# Reshaping a nanobody against a bacterial pyrophosphokinase

The starting design is a 124-residue nanobody that sits with all three of its binding loops, CDR1, CDR2 and CDR3, against bacterial 2-amino-4-hydroxy-6-hydroxymethyldihydropteridine pyrophosphokinase.

Target sequence: MGKRVYLGLGSNLGNKEQIIKKAIDRIGERVGTVAAVSSFYKTEPWGYQSVHTFCNAAIAVDTDLSPEEVLLAVQAIERELGSKNHRKSDGSYADRLIDIDLLDYDGEVVDSYALVLPHPYMHKRTFVMEPLAEIAPQWRHPVLGKTAAEILAGLHA

Starting design: QVQLVESGGGLVQAGDSLTLSCAASGRTSLLKAAGWFRQHPGKEREFVASIRWSDGYTYYADSVKGRFTISRDDVKNMVYLQMNSLKPEDTAVYYCAAAVFAPDSTSAEDYDYWGQGTQVTVSS

Co-folded model of the target and the binder:
């Protein structure tokens, strides 16, 4: 029996959509079956004249891995995709920067040295809650008792 | 859960270099990023630099780019800010900050843990 997991994905360099899609492919190979993929949400950095934009998504995955095994797998994917980053001749970084966050594992509350579930402070981040609420608006935060839709509405207020 | 302690501040002359250190303790395995902010008297904290754990990506405010370097030592749980070519405008209290999500902005609200601050004074 699979366990339902929600992951957050983000990239802020290069072809962000392509790197996020590549990360999703790796997750499908190593973590489990990808059951839903959110839209890709793009934001501009506030207060900078930077060309950097941020791109965020959330996915639902059904897995047979434990929470700790999921964490290790996503960390390995981050390193592999991030290890291809290098400076261009003008001093800028090349593409391939990716962050993958384990948000929720079957509604379990975990509080160990290496892993806290649901992900701490996820409820304070629009870049997490907006894509999550798209694919799982009725997902209920096991500690706060609020749905993803309710949490997102509170952030927009 | 996570405690941050800055050190290395002080009084220096314009053009000098200074290294700030930030020691992290507690549940540091939760951290995804660290940064430095600074605060002039009567102003809000402003972003200086950040570093991401997953791949070492660094990002700098335009005012310090090319002069400051952020780095970390994950074995020692240390974050550093190397400040070169210091100017009187760099005079501020410098704060170490850390986040459990990799920040997608330079806003202080994206950082979850903060140090007490260390004073840097650059005389002309």
């Amino acid at each position: 029996m699979g366990k339902r997991v929600y992951l957050g994905l983000g990239s802020n360099l290069g072809n962000k959509e392509q790197i996020i899609k590549k990360a999703i492919d790796r997750i499908g190979e190593r973590v489990g079956t990808v059951a839903a993929v959110s839209s890709f949400y793009k934001t501009e950095p506030w207060g900078y004249q930077s060309v950097h934009t941020f791109c965020n998504a959330a996915i639902a995955v059904d897995t047979d891995l434990s929470p700790e095994e999921v964490l290790l797998a996503v960390q390995a994917i981050e390193r592999e995709l991030g290890s291809k980053n290098h400076r261009k001749s003008d001093g800028s970084y090349a593409d391939r920067l990716i962050d993958i966050d384990l948000l929720d594992y079957d509604g379990e509350v975990v509080d160990s040295y290496a892993l806290v579930l649901p992900h701490p402070y996820m409820h304070k981040r629009t870049f997490v809650m907006e894509p999550l609420a798209e694919i799982a608006p009725q997902w209920r935060h096991p500690v706060l008792g609020k749905t993803a839709a309710e949490i997102l509405a509170g952030l927009h207020a | 859960q996570v405690q941050l302690v800055e050190s290395g501040g002080g009084l220096v002359q314009a053009g000098d270099s200074l290294t700030l250190s930030c020691a992290a303790s507690g549940r540091t395995s939760l951290l995804k990023a660290a940064g430095w902010f600074r605060q002039h008297p009567g102003k809000e904290r402003e972003f200086v630099a950040s570093i991401r754990w997953s791949d070492g990506y660094t990002y700098y405010a335009d005012s310090v780019k090319g002069r400051f370097t952020i780095s970390r030592d994950d074995v020692k749980n240390m974050v550093y800010l190397q400040m070169n070519s210091l100017k009187p405008e760099d005079t501020a209290v410098y704060y170490c900050a850390a986040a459990v999500f990799a920040p997608d902005s330079t806003s202080a609200e994206d950082y979850d843990y903060w140090g007490q601050g260390t004073q840097v004074t650059v005389s002309s």

All structures here are computer models, and every effect on binding is predicted from them rather than measured. Residues are numbered sequentially along each chain, without an antibody numbering scheme.

In CDR1, binder R27 forms a salt bridge with target D111, and binder S29 hydrogen-bonds to the backbone of target Y113. In CDR2, binder R52 reaches target N12 and L97, while binder Y57 and Y59 meet target H52. In CDR3, binder V100 lies against target H119, P120 and Y121, binder F101 nestles among target residues including M122, F127 and V128, and binder D112 pairs with target R125.

## Round 1: P103->Q

Q: If we swap in P103->Q, does the binder hold onto the target any differently?

A: Yes, it is predicted to hold on better. The CDR3 proline only grazes target F54, whereas glutamine rests against both F54 and F127. Its longer side chain and freer backbone may help it reach these rings. The pose also shifts: binder D55 meets target D95 and binder Y59 meets target V51, while binder K32 loses its salt bridge to target E78 and binder F101 leaves target L103. The gain may therefore extend beyond one position. This variant becomes the running best.

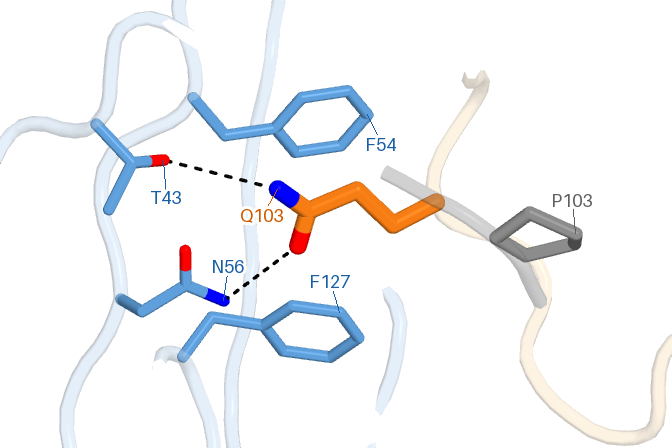
P103->Q beside target T43, F54, N56 and F127, with the old side chain in gray, the new one in orange and target residues in blue. Only one of the repeated predictions is pictured each time, with dashes for its possible hydrogen bonds; the discussion ignores those that don't recur across predictions.

## Round 2: R52->S and G56->R

Q: How do R52->S and G56->R together look for binding?

A: Poor; predicted binding deteriorates sharply. In the running best, binder R52 brushes target N12 and F54, and binder G56 has no lasting contact. The variant cannot be placed reliably, so its contacts are unknown. Replacing a flexible glycine could strain CDR2, but neither change is isolated, and both are dropped.

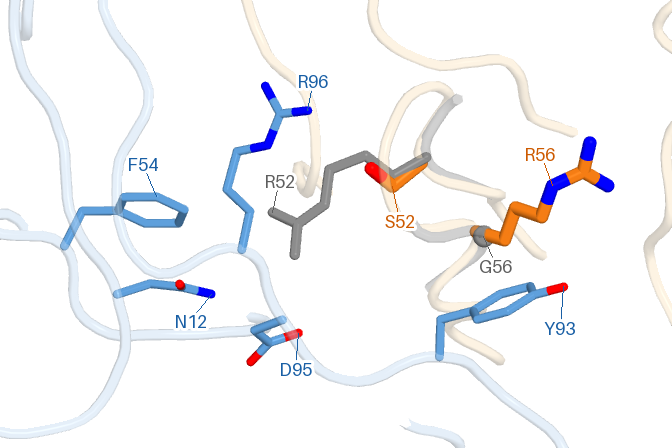
R52->S and G56->R laid onto the earlier design's pose, near target N12, F54, Y93, D95 and R96.

## Round 3: Q103->I

Q: What does Q103->I do to affinity for the target?

A: It greatly reduces predicted affinity. Glutamine lies against target F54 and F127, but the isoleucine variant has no dependable pose. A hydrophobic side chain might seem a natural partner for those rings, yet isoleucine branches close to the backbone and lacks glutamine's reach and polar tip. Any of these differences could matter. Binder Q103 stays.

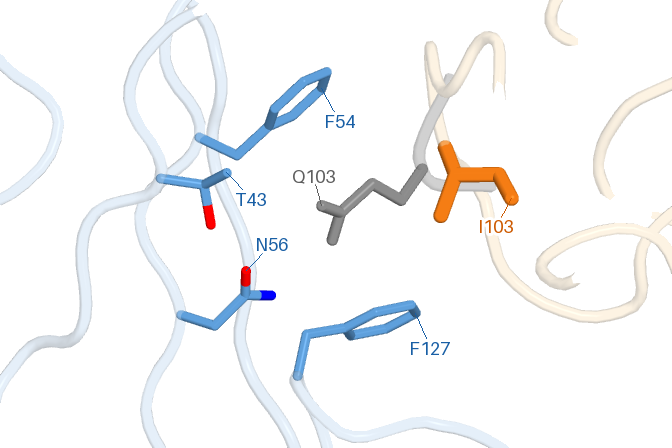
Q103->I with target T43, F54, N56 and F127.

## Round 4: Q103->S

Q: Can Q103->S be regarded as beneficial for engagement of the target?

A: No, it is predicted to be highly detrimental. The model finds no convincing placement for the variant. Serine is polar but probably too short to reproduce glutamine's packing against target F54 and F127. Together with the proline and isoleucine results, this suggests that the position needs length and flexibility. The running best keeps Q103.

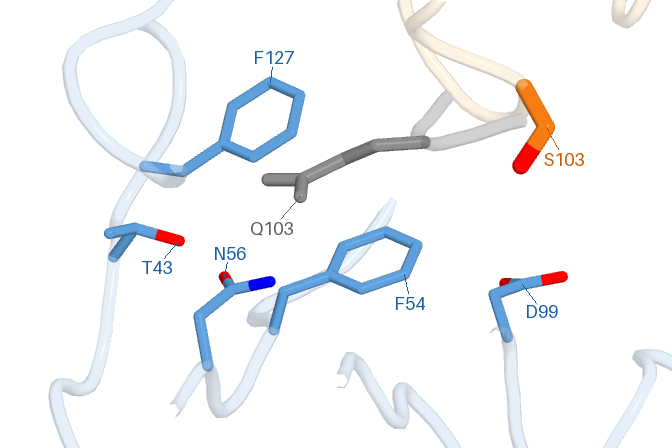
Q103->S laid onto the earlier design's pose, near target T43, F54, N56, D99 and F127.

## Round 5: R52->H

Q: Is R52->H expected to be affinity-enhancing or affinity-reducing?

A: It is expected to be neither. Arginine only skims target N12 and F54, while histidine leans on target R96 and hydrogen-bonds to target D99. Binder Y57 also reaches target R96 and binder D104 bonds to target N12, but binder D55 leaves target D95. Added contacts need not bring a net predicted gain, and the running best keeps R52.

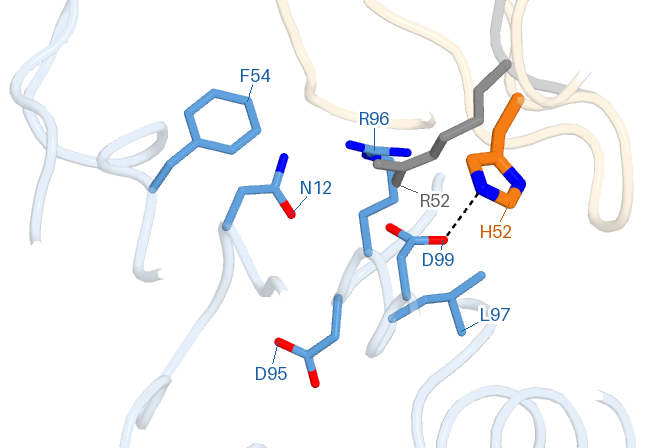
R52->H among target N12, F54, D95, R96, L97 and D99.

## Round 6: Q103->P and T106->G

Q: Are Q103->P and T106->G together worth making?

A: Probably not; binding is predicted to fall steeply. Beforehand, binder Q103 contacts target F54 and F127, and binder T106 hydrogen-bonds to the backbone of target Q49. Afterward, no trustworthy pose emerges. Proline undoes the change from round 1, while glycine removes threonine's hydroxyl and may loosen the loop. Both could contribute, and neither is kept.

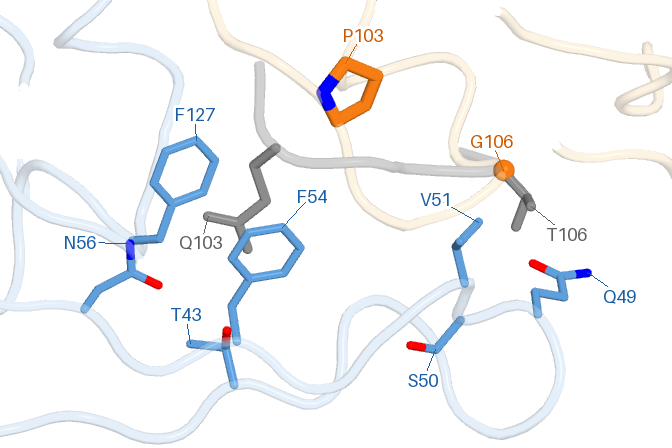
Q103->P and T106->G laid onto the earlier design's pose, near target Q49, S50, V51, F54 and F127.

## Round 7: S29->D

Q: With S29->D swapped in, does the binder's hold change?

A: Yes, it is predicted to lose much of its hold. Serine hydrogen-bonds to the backbone of target Y113, which aspartate hardly reaches. A likely reason is that serine's hydroxyl can donate a hydrogen bond and a charged carboxylate cannot. The pose shifts, with binder R27 taking up a bond to that backbone and leaving target V116, and binder R52 meeting target L97. Binder S29 stays.

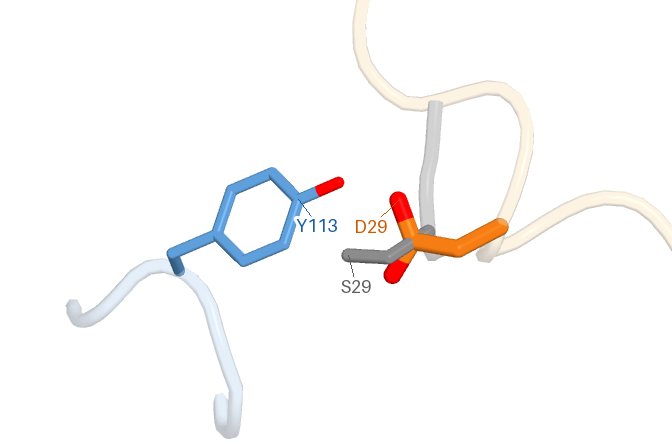
S29->D beside target Y113.

## Round 8: V100->W

Q: How does V100->W look for binding?

A: Poor; modelled binding deteriorates. Tryptophan retains valine's contacts with target H119, P120 and Y121 and adds V116, but the pose moves. Although some contacts form elsewhere, binder R27 loses its packing against target Y113 and binder D55 parts from target D95. The large ring may fit only by displacing the binder, so V100 is retained.

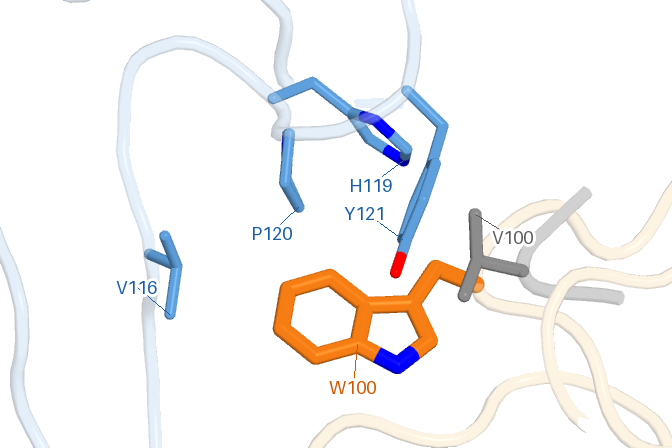
V100->W with target V116, H119, P120 and Y121.

## Round 9: Y113->F

Q: What does Y113->F, in the binder's CDR3, do to affinity?

A: It reduces predicted affinity. The binder's tyrosine rests against target Y121, whereas phenylalanine makes only glancing contact. Binder R27 also leaves target V116, and binder D55 leaves target D95. Since only a hydroxyl is removed, that group may help position the ring or the loop. The change is dropped.

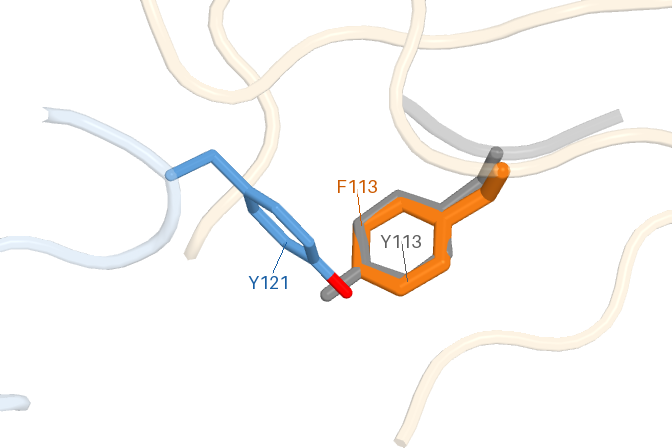
Binder Y113->F beside target Y121.

## Round 10: D112->S

Q: Can D112->S be counted as beneficial for engaging the target?

A: No, it is predicted to be detrimental. Both side chains touch target Y121, but only aspartate forms a salt bridge with target R125. Losing that charge pair is the simplest explanation. Nearby, binder F101 gains contact with target Y121 as binder Y113 loses it. The running best keeps D112.

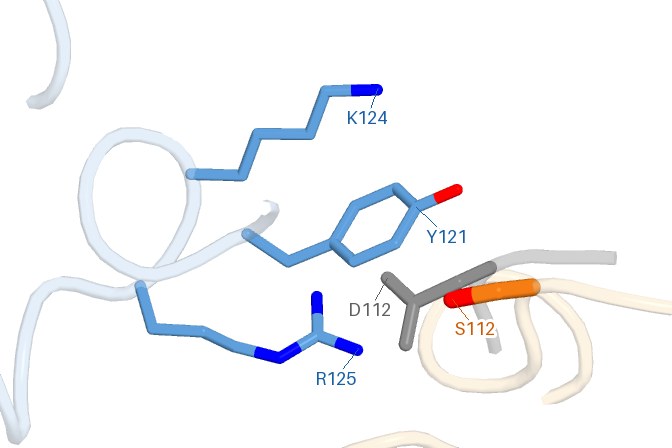
D112->S with target Y121, K124 and R125.

## Round 11: A99->F

Q: Should we expect A99->F to enhance affinity or reduce it?

A: It is expected to reduce it greatly. Alanine scarcely meets target R125, while phenylalanine presses against R125 and F127. Binder F101 gains target Y121, and binder D55 loses target D95. These contacts do not explain so large a drop, though crowding at the base of CDR3 is possible. Binder A99 stays.

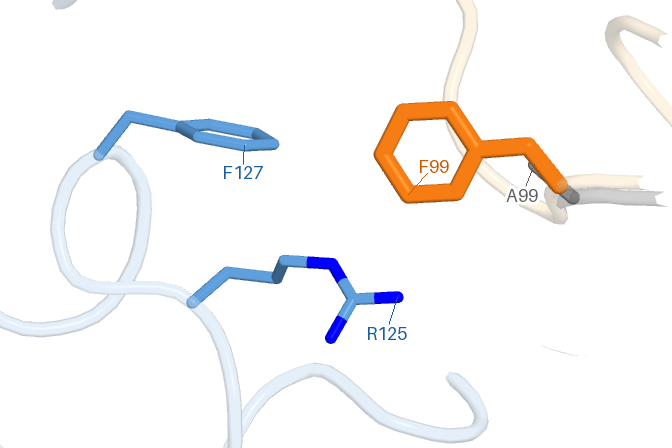
A99->F beside target R125 and F127.

## Round 12: D104->I

Q: Thinking about D104->I for the binder, is it worth it?

A: Probably, yes. A gain in binding is predicted. Aspartate touches target V51 and hydrogen-bonds to target H52, while isoleucine makes no persistent contact, so the contacts do not account for the gain. Perhaps partly burying the charge costs more than its bond returns, or isoleucine favors a better loop shape. I104 joins Q103 in the running best.

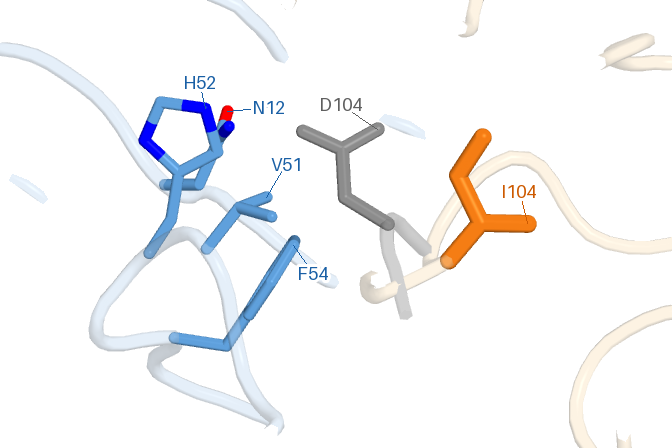
D104->I with target N12, V51, H52 and F54.

## Round 13: S105->D and E109->D

Q: If we swap in S105->D and E109->D, does the binder hold on any differently?

A: Yes, its predicted hold improves. Neither original residue has a stable contact. Binder D105 now hydrogen-bonds to target S50 and H52 and to the backbone of V51 and H52, and it packs against these residues and F54. A carboxylate suits such a loop because it can accept bonds from side chains and backbone amides alike.

Binder D109 only brushes target R125. Elsewhere, binder Y57 gains target Y93 and binder Y59 gains target H52. The contacts are richer at D105, but the changes are not tested separately, so the credit belongs to the pair. Both enter the running best.

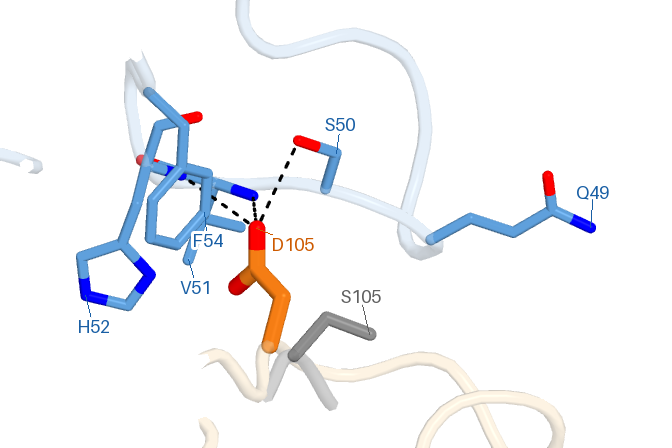
S105->D with target Q49, S50, V51, H52 and F54.

## Round 14: I104->F

Q: How does I104->F look for binding?

A: Poor; computed binding weakens. Isoleucine now grazes target F54, and phenylalanine does little more, skimming H52 and F54. Binder A102 gains contact with target D99, while binder R27 loses a hydrogen bond to the backbone of target S112. The bulkier ring may disturb how the loop sits without adding useful packing. Binder I104 stays.

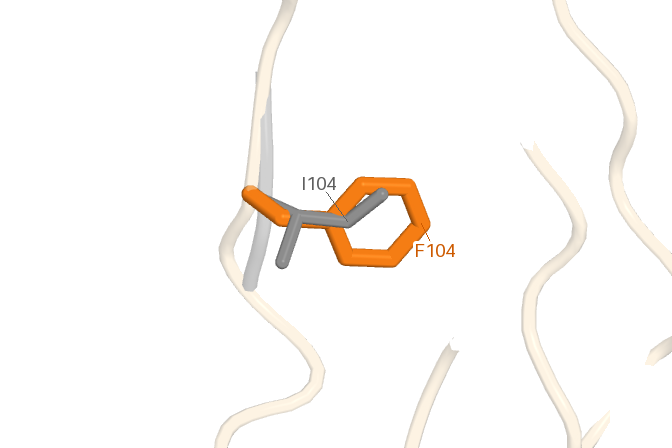
I104->F, with no target residue close enough to be drawn.

## Round 15: I104->V

Q: What does I104->V do to affinity for the target?

A: It leaves predicted affinity about the same. Both side chains only brush target F54. Both are also uncharged and branch near the backbone, which may matter more here than isoleucine's extra carbon. The running best keeps I104.

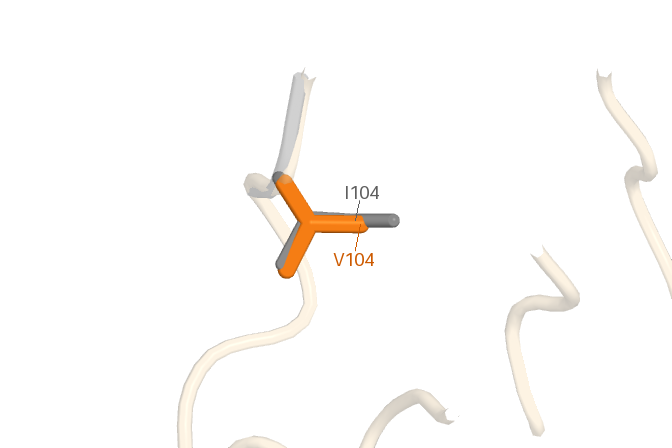
I104->V, with no target residue near enough to appear.

## The final design

The best design overall carries P103->Q, D104->I, S105->D and E109->D, all in CDR3. It is predicted to bind far better than the starting design, and its interface is modelled with confidence.

Final sequence: QVQLVESGGGLVQAGDSLTLSCAASGRTSLLKAAGWFRQHPGKEREFVASIRWSDGYTYYADSVKGRFTISRDDVKNMVYLQMNSLKPEDTAVYYCAAAVFAQIDTSADDYDYWGQGTQVTVSS

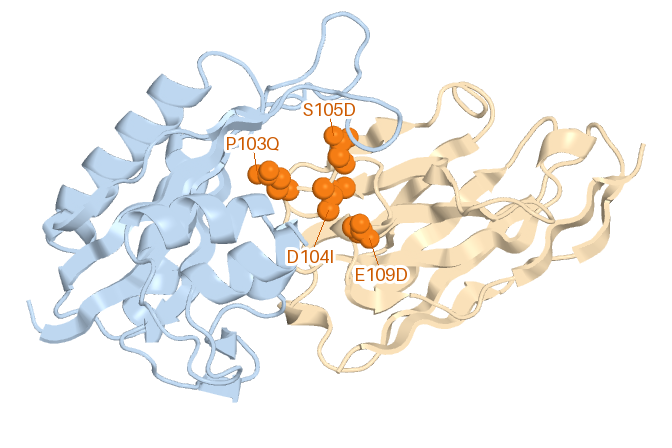
The whole final complex, with the target in pale blue, the binder in pale orange and side chains that differ from the start as orange spheres.

## What this target wants from a binder

The predictions favor an interface carried mainly by CDR3. Binder position 103 does best with glutamine, which spans target F54 and F127 and, in the final model, hydrogen-bonds to target N56. Aspartates at binder 105 and 109 are favored as a pair, with D105 bonding to the target loop from S50 to H52 and binder T106 bonding to the adjoining backbone. At binder 104, isoleucine or valine is preferred to aspartate or phenylalanine.

Around target Y121 and R125, the predictions favor a negative charge at binder 112 and tyrosine at binder 113. Binder F101 provides broad aromatic packing, though no replacement is tested. In CDR1, a small hydrogen-bond donor appears to suit binder 29, alongside the salt bridge from binder R27 to target D111. In CDR2, binder 52 accepts arginine or histidine.

The predictions disfavor large aromatic rings at binder 99, 100 and 104, aspartate at 29, and proline, isoleucine or serine at 103. They also disfavor R52->S with G56->R, and T106->G with Q103->P. Against this target, a side chain's shape and bonding partners appear to matter more than how much surface it touches.